The binder covered a broad surface of 3-oxoacyl-[acyl-carrier protein] reductase from Reinekea: an exposed strand edge, the largely hydrophobic helix faces on either side, and a charged rim.

Target sequence: MNLLREPIDVLLLSNVMRAGVAALVKSLASQLSPYGIRVNNIIPGLIATDRIATLDAARSARSGISIEAHREQVWAQIPAKRYGQPEEFANAATFLLSDAASYINGTGLVVDGGKMKSL

Starting binder: DIKKKILKAVKKALKKKKKIAVLLMSDDDDDDEEGEELAKKIIKNLKKKGLDKKKIQLIIFRPVNGDDIEATIIGNDDDQ

Folding the sequences together gives this model.
């Protein structure tokens, strides 16, 4: 899956990375629109993947608490009070890729149960 | 310049097939297993909903090696 790896200058911070991706999306959307191509960005929050389940088990064991107690601590930081499901994220992505989103171009969609504070 | 390389890759894919939507997925974690897991779920859901994945391009951005950013293009080899 790593057919194209393109390092970007190490002076970029995580907030700058997100702003940089947003600017790239706007630029690509503008440049590719004459060809009938839409370009959008999707940004996951905490999604209940197999990877997150593995990390939850390791982190709870390290903290000496149950995995349930660990998850409650994590979920407290999310307005929706739960992980998103992979299907919920995939549905949002599929919407952006579908004809139902035909007038959506050059934007970013945050799928995080309200966790990210607004920019 | 990452923008130029992405544009080149997308234009190359367009000559090979018609693409009508590109989705970038930005992930703040440097864990490529989670990003790939989500990308596979998206592709599976596209098939379930009847969308043609050959007309779609997914690109994953994630931090690597500290402050570097890696772009992974998903689905460009799906002709196989």
């Amino acid at each position: 899956m790593n057919l194209l790896r393109e390092p970007i200058d190490v002076l970029l911070l995580s907030n700058v990375m997100r702003a940089g991706v947003a600017a790239l999306v706007k630029s690509l959307a503008s440049q590719l629109s004459p060809y009938g191509i839409r370009v959008n960005n999707i940004i996951p929050g905490l999604i209940a993947t197999d990877r997150i389940a593995t990390l939850d088990a390791a982190r709870s064991a390290r903290s000496g608490i149950s995995i349930e107690a660990h998850r409650e601590q994590v979920w407290a930081q999310i307005p929706a009070k739960r992980y998103g499901q992979p299907e919920e994220f995939a549905n949002a992505a599929t919407f952006l890729l579908s004809d139902a989103a035909s007038y959506i171009n050059g934007t970013g969609l945050v799928v995080d149960g309200g966790k990210m504070k607004s920019l | 310049d990452i923008k130029k390389k992405i544009l080149k890759a997308v234009k190359k894919a367009l000559k090979k097939k018609k693409k009508i939507a590109v989705l970038l997925m930005s992930d703040d974690d440097d864990d490529d297993e989670e990003g790939e897991e989500l990308a596979k779920k998206i592709i599976k859901n596209l098939k379930k909903k009847g969308l043609d994945k050959k007309k779609i391009q997914l690109i994953i951005f994630r931090p690597v090696n500290g402050d570097d950013i890696e772009a992974t293009i998903i689905g460009n080899d799906d002709d196989q």

All structures and outcomes here were computed, not measured. Each trial was compared with the parent sequence, the best design up to that point. Changed residues are the binder's, and the partners they touch are the target's.

## Trial 1: L23G and S26Q

Leu23, on the binder's first strand, packed against Asn40, Asn41, Ile42, Ala93, Leu96 and Leu97, while Ser26 hydrogen-bonded to Asn41 and the Ile42 backbone. The prediction flagged L23G with S26Q as making little difference to affinity. Both new residues only grazed the target, the binder shifted, and some backbone pairing disappeared. These losses left the even result unexplained.

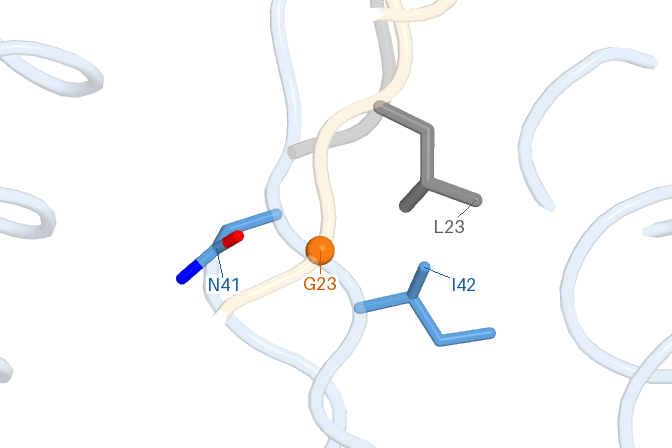
L23G near target Asn41 and Ile42, with the old binder laid onto the new pose (old side chain gray, new orange, target blue). Dashes in these pictures mark polar contacts in a single prediction; the text goes by what most predictions agree on, which may be fewer bonds.

## Trial 2: L46Q

Leu46, in the second helix, rested on Thr94 and Leu97. After L46Q, the modelled interaction was essentially undisturbed. Glutamine kept only the Thr94 contact, suggesting that a hydrophobic side chain was dispensable here.

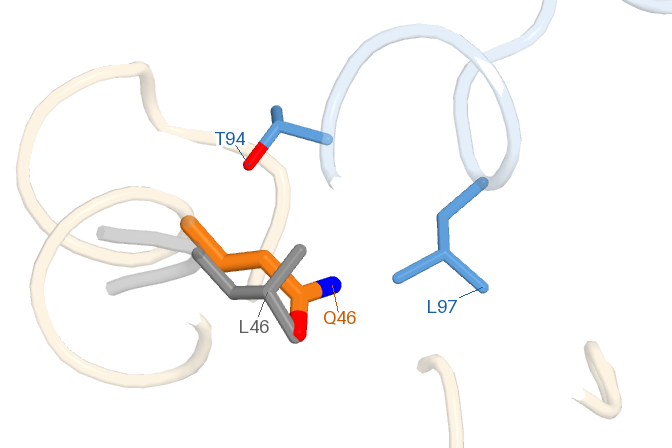
L46Q beside target Thr94 and Leu97.

## Trial 3: I20V, A21Q and K55G

On the first strand, Ile20 paired with the Arg38 backbone and Ala21 touched Leu97; the loop residue Lys55 had no stable partner. According to the prediction, these changes made the binder better at holding the target, and all were carried forward. Val20 packed on Ile37, while Gln21 hydrogen-bonded to the Gly36 backbone and to both backbone and side chain of Arg38. Glutamine's long polar arm may have suited this strand edge, though no change was tested alone.

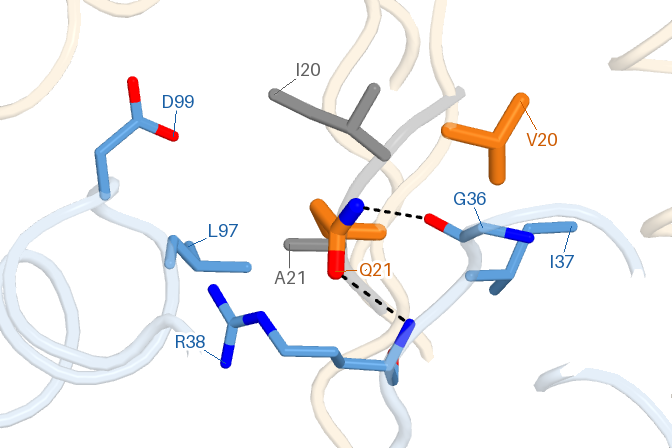
A21Q and I20V with target Gly36, Ile37, Arg38 and Leu97.

## Trial 4: Q21S, N45S and I56R

Gln21 held Gly36 and Arg38, Asn45 bonded to Ala90, Asn91 and Thr94, and Ile56 touched Leu97. Relative to the parent sequence, the changes barely altered the predicted association. In a shifted pose, Ser21 bonded to the Leu97 backbone, Ser45 retained Ala90 and Thr94, and Arg56 formed a salt bridge with Asp99. New contacts may have offset those lost.

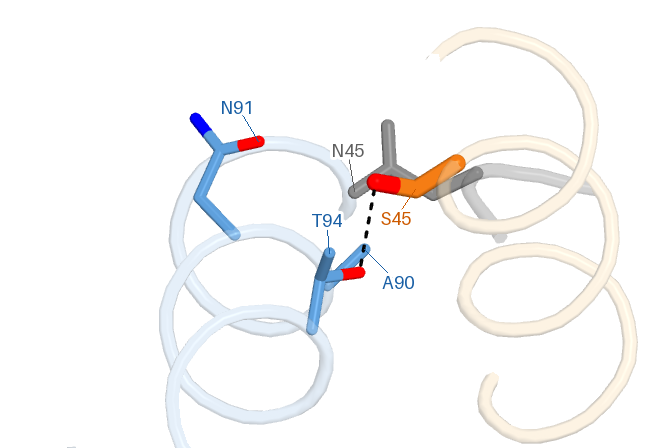
N45S beside target Ala90, Asn91 and Thr94.

## Trial 5: S26D, E37T and K49E

Ser26 bonded to Asn41 and Ile42, Glu37 to the backbone of Asp50 and Arg51, and Lys49 brushed Asn91 and Thr94. The triple mutant was expected to bind far less avidly than the parent sequence. The binder shifted: Asp26 lost the Asn41 bond, Thr37 lost steady contact, and Glu49 rested on Thr94. Placing a charge against the target's strand may have been costly, but the causes could not be separated.

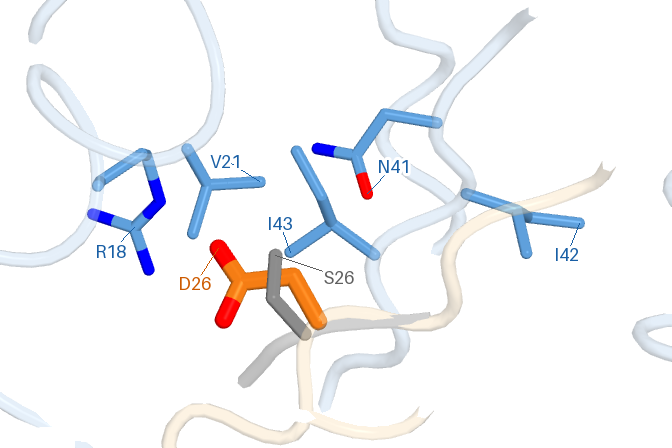
S26D with target Arg18, Asn41, Ile42 and Ile43.

## Trial 6: K5H

Lys5, in the first helix, only skimmed Ile8. K5H registered as roughly neutral for predicted affinity. The pose moved and histidine found no lasting partner, consistent with a peripheral position.

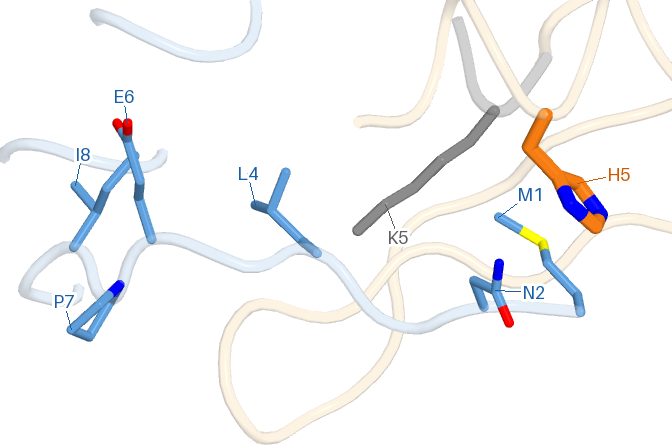
K5H near target Glu6, Pro7 and Ile8.

## Trial 7: K19A and L23I

Lys19 sat in a loop without a steady partner, whereas Leu23 lay between the target's strand and helix. With these changes, the modelled interaction was undermined. Ala19 remained free; Ile23 kept Ile42, Ala93, Leu96 and Leu97 but lost Asn40 and Asn41. Since glycine had been tolerated here, an awkward branch near the backbone seemed a likelier cause than lost packing alone.

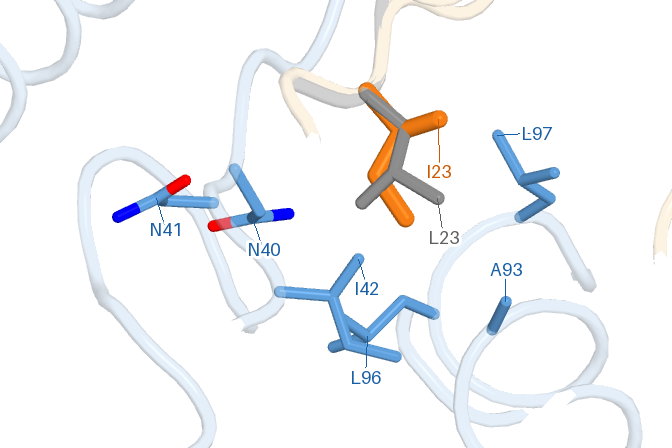
L23I among target Asn40, Asn41, Ile42, Ala93, Leu96 and Leu97.

## Trial 8: D68E

Asp68, on the third strand, had no consistent target contact. By the prediction, D68E left the binder no better or worse at holding the target. Glutamate kept the same charge and also found no partner.

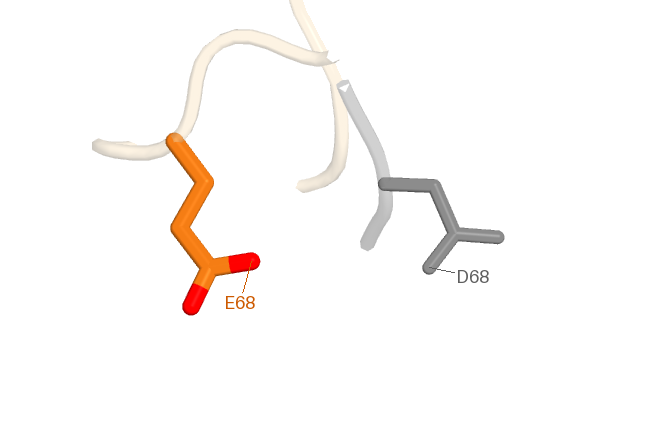
D68E, with the old binder laid onto the new pose and no target residue close enough to draw.

## Trial 9: L58Y

Leu58, on the second strand, made no steady contact with the target. Compared with the parent sequence, L58Y strengthened the predicted association and was carried forward. Tyrosine packed on Leu97, its larger ring probably covering hydrophobic surface that leucine could not reach. Binder Leu14 and Val22 also gained packing on Tyr35 and Ile37, respectively, although some hydrogen bonds along the strand were lost.

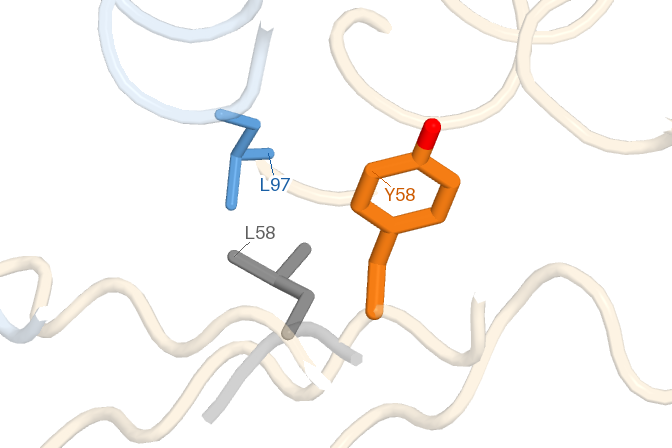
L58Y beside target Leu97, with the old binder laid onto the new pose.

## Trial 10: E33I and L46Y

In the second helix, Glu33 lay against Arg51 and Leu46 against Leu97. This mutant was predicted to bind less avidly than the parent sequence. Ile33 lost touch with the target, and Tyr46 barely reached Thr94. Either removing an acid beside arginine or introducing a poorly fitting ring could have been responsible.

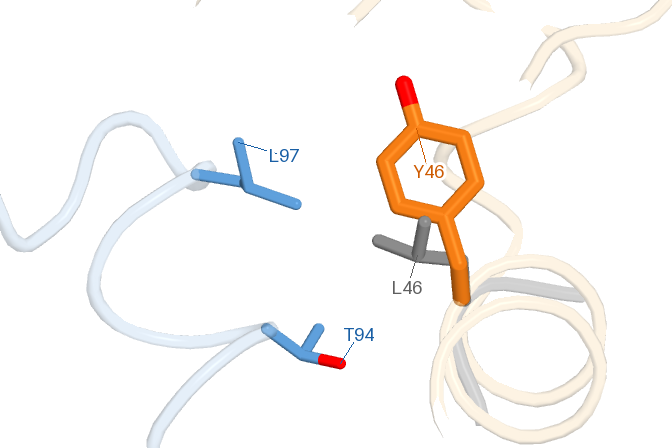
L46Y near target Thr94 and Leu97.

## Trial 11: L7E

Leu7, in the first helix, packed against Leu28, Gln31 and Leu32. The prediction flagged L7E as a loss of affinity. Glutamate held none of those contacts, probably because a charged group favors water over a leucine-rich surface. Hydrogen bonds gained along the binder's strand did not make up the difference.

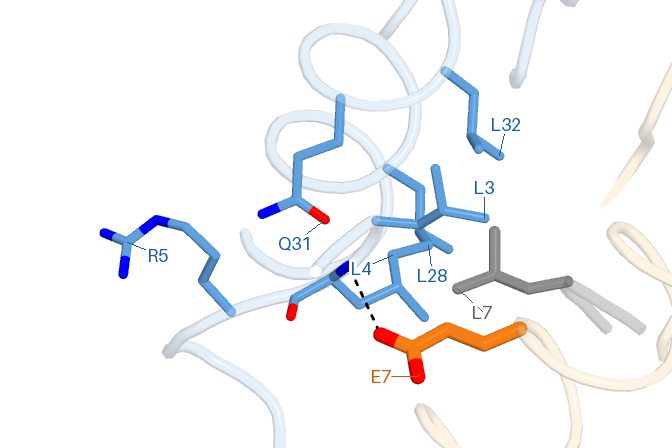
L7E near target Leu28, Gln31 and Leu32.

## Trial 12: V10M and L23V

Val10 touched Leu32, and Leu23 touched Ile42, Ala93, Leu96 and Leu97. Owing to this pair of changes, the computed interaction suffered. Met10 added contact with Ile37, but Val23 lost Ala93 and Leu96. Valine branches near the backbone as isoleucine does, hinting again at a shape mismatch, though methionine may have contributed.

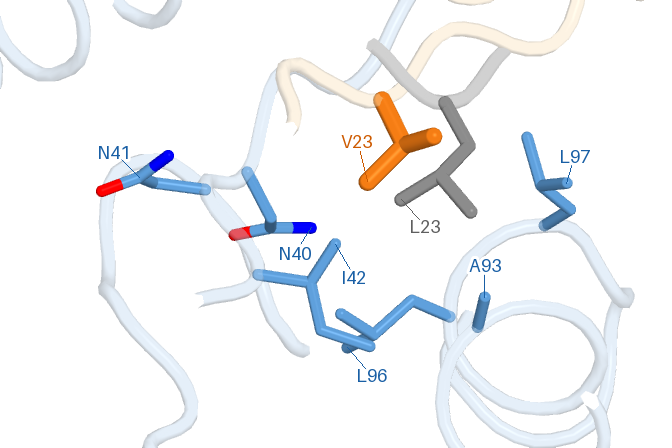
L23V with target Ile42, Ala93, Leu96 and Leu97.

## Trial 13: E37M

Glu37 packed on Thr49 and Asp50 and bonded to the backbone of Asp50 and Arg51. According to the prediction, the binder held the target about equally well after E37M. Methionine retained only Thr49. Relief from repulsion by the acidic Asp50 may have balanced the lost hydrogen bonds.

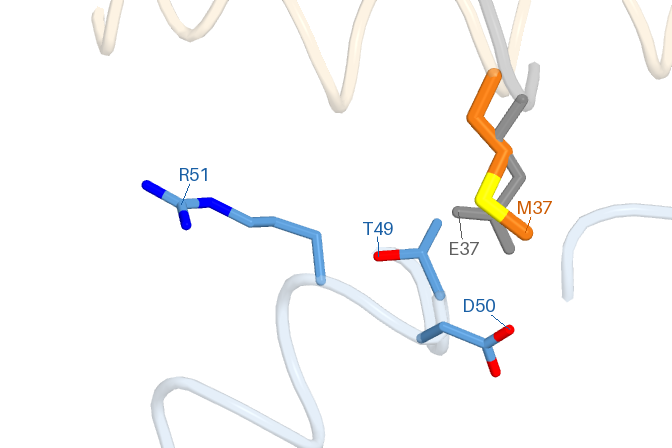
E37M beside target Thr49, Asp50 and Arg51.

## Trial 14: I42V

Binder Ile42, in the second helix, rested on Phe89 and Ala93. Against the parent sequence, I42V scarcely changed the modelled association. Valine kept both partners and also touched Ala90, so a slightly smaller hydrophobic group apparently sufficed.

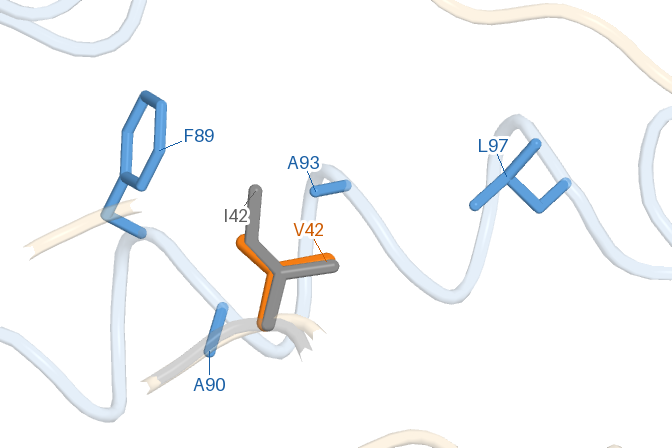
I42V against target Phe89, Ala90 and Ala93.

## Trial 15: N45S and L46A

Asn45 bonded to Ala90, Asn91 and Thr94, while Leu46 touched Leu97. The double mutant was expected to bind more avidly than the parent sequence, and both changes were kept. Ser45 preserved the bonds to Asn91 and Thr94, and the Ala46 backbone bonded to Thr94. Smaller side chains may have let the helices settle together, though neither change was isolated.

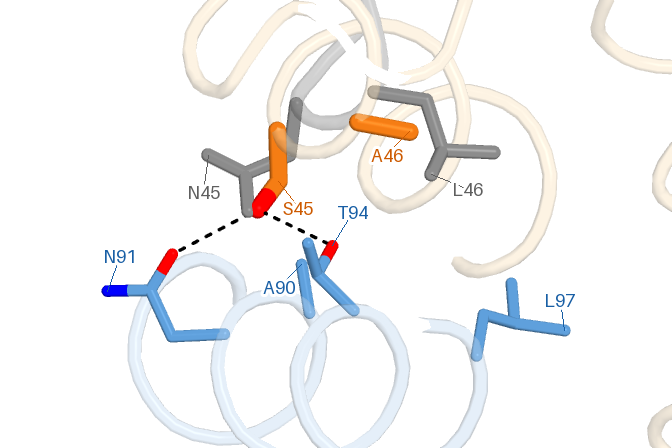
N45S and L46A with target Ala90, Asn91, Thr94 and Leu97.

## Trial 16: L24M, E34D and I42H

Binder Leu24 packed on the target's Leu24 and Asn41 and paired with its strand. Glu34 touched Thr49 and Arg51, and binder Ile42 touched Ala90 and Ala93. The prediction marked these changes as a large affinity loss. Met24 kept the pairing but traded target Leu24 for Val25, Asp34 lost Thr49, and His42 added a bond to Thr94. Binder Asp31 also lost its salt bridge to Arg51. A polar ring on the alanine patch and a looser hold on Arg51 were both plausible causes.

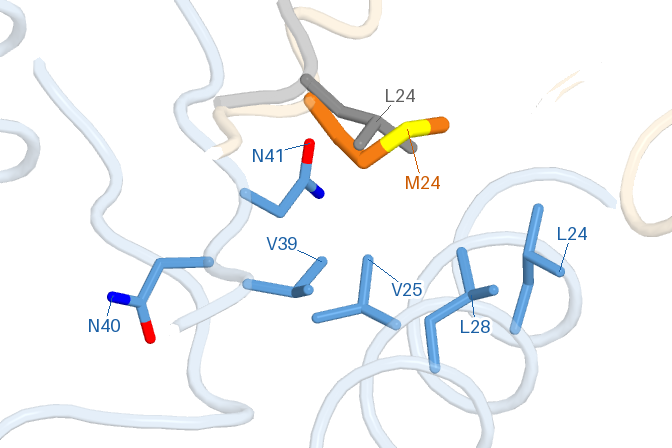
L24M with target Leu24, Val25, Asn40 and Asn41.

## Trial 17: N65K

Asn65 lay in a loop with no stable target contact. N65K left the predicted interaction much as it was. Lysine likewise found no partner, so its charge probably had little to act on.

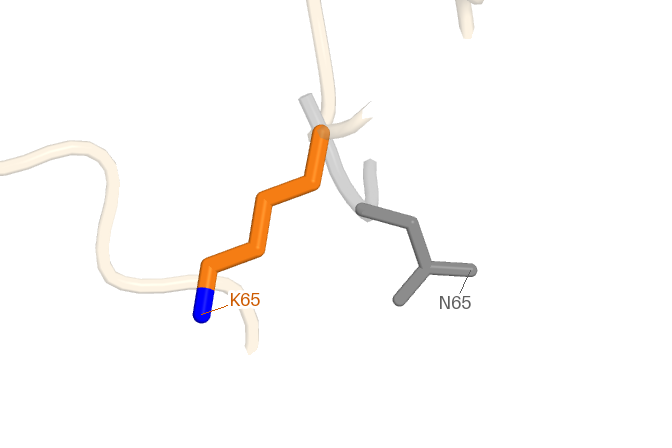
N65K, with no target residue near enough to draw.

## What the predictions favored

The best design came from trial 15 and carried I20V, A21Q, N45S, L46A, K55G and L58Y. Its interface was modelled with confidence, and it was predicted to bind far better than the starting binder.

Final binder: DIKKKILKAVKKALKKKKKVQVLLMSDDDDDDEEGEELAKKIIKSAKKKGLDKKGIQYIIFRPVNGDDIEATIIGNDDDQ

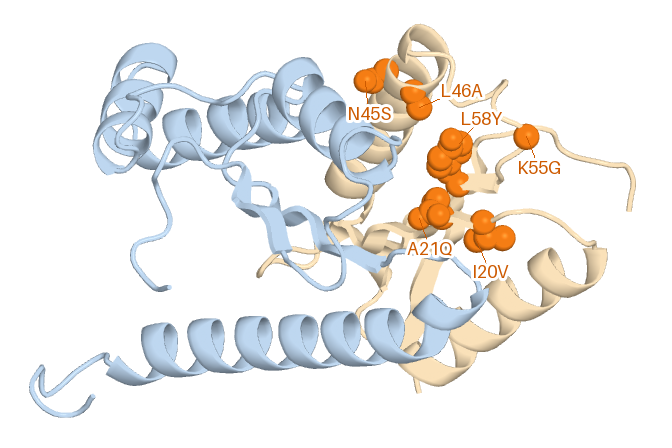
The final complex, with the target pale blue, the binder pale orange, and side chains that differ from the start as orange spheres.

The predictions favored a binder strand paired with target Arg38 through Ile42, with valine at binder position 20, glutamine at 21 and leucine at 23 and 24. Hydrophobic side chains suited the flanking helices: leucine at 7 against target Leu28 and Leu32, isoleucine or valine at 42 against Ala93, and tyrosine at 58 over Leu97. Small residues at 45 and 46 together suited target Thr94, and the best design retained acids at 31, 33 and 34 around target Arg51.

The clearest thing to avoid was glutamate at binder position 7. Isoleucine or valine at 23, aspartate at 26, histidine at 42 and tyrosine at 46 were also suspect, though each appeared only alongside other changes. Single changes that stayed out of reach of the target offered no predicted benefit.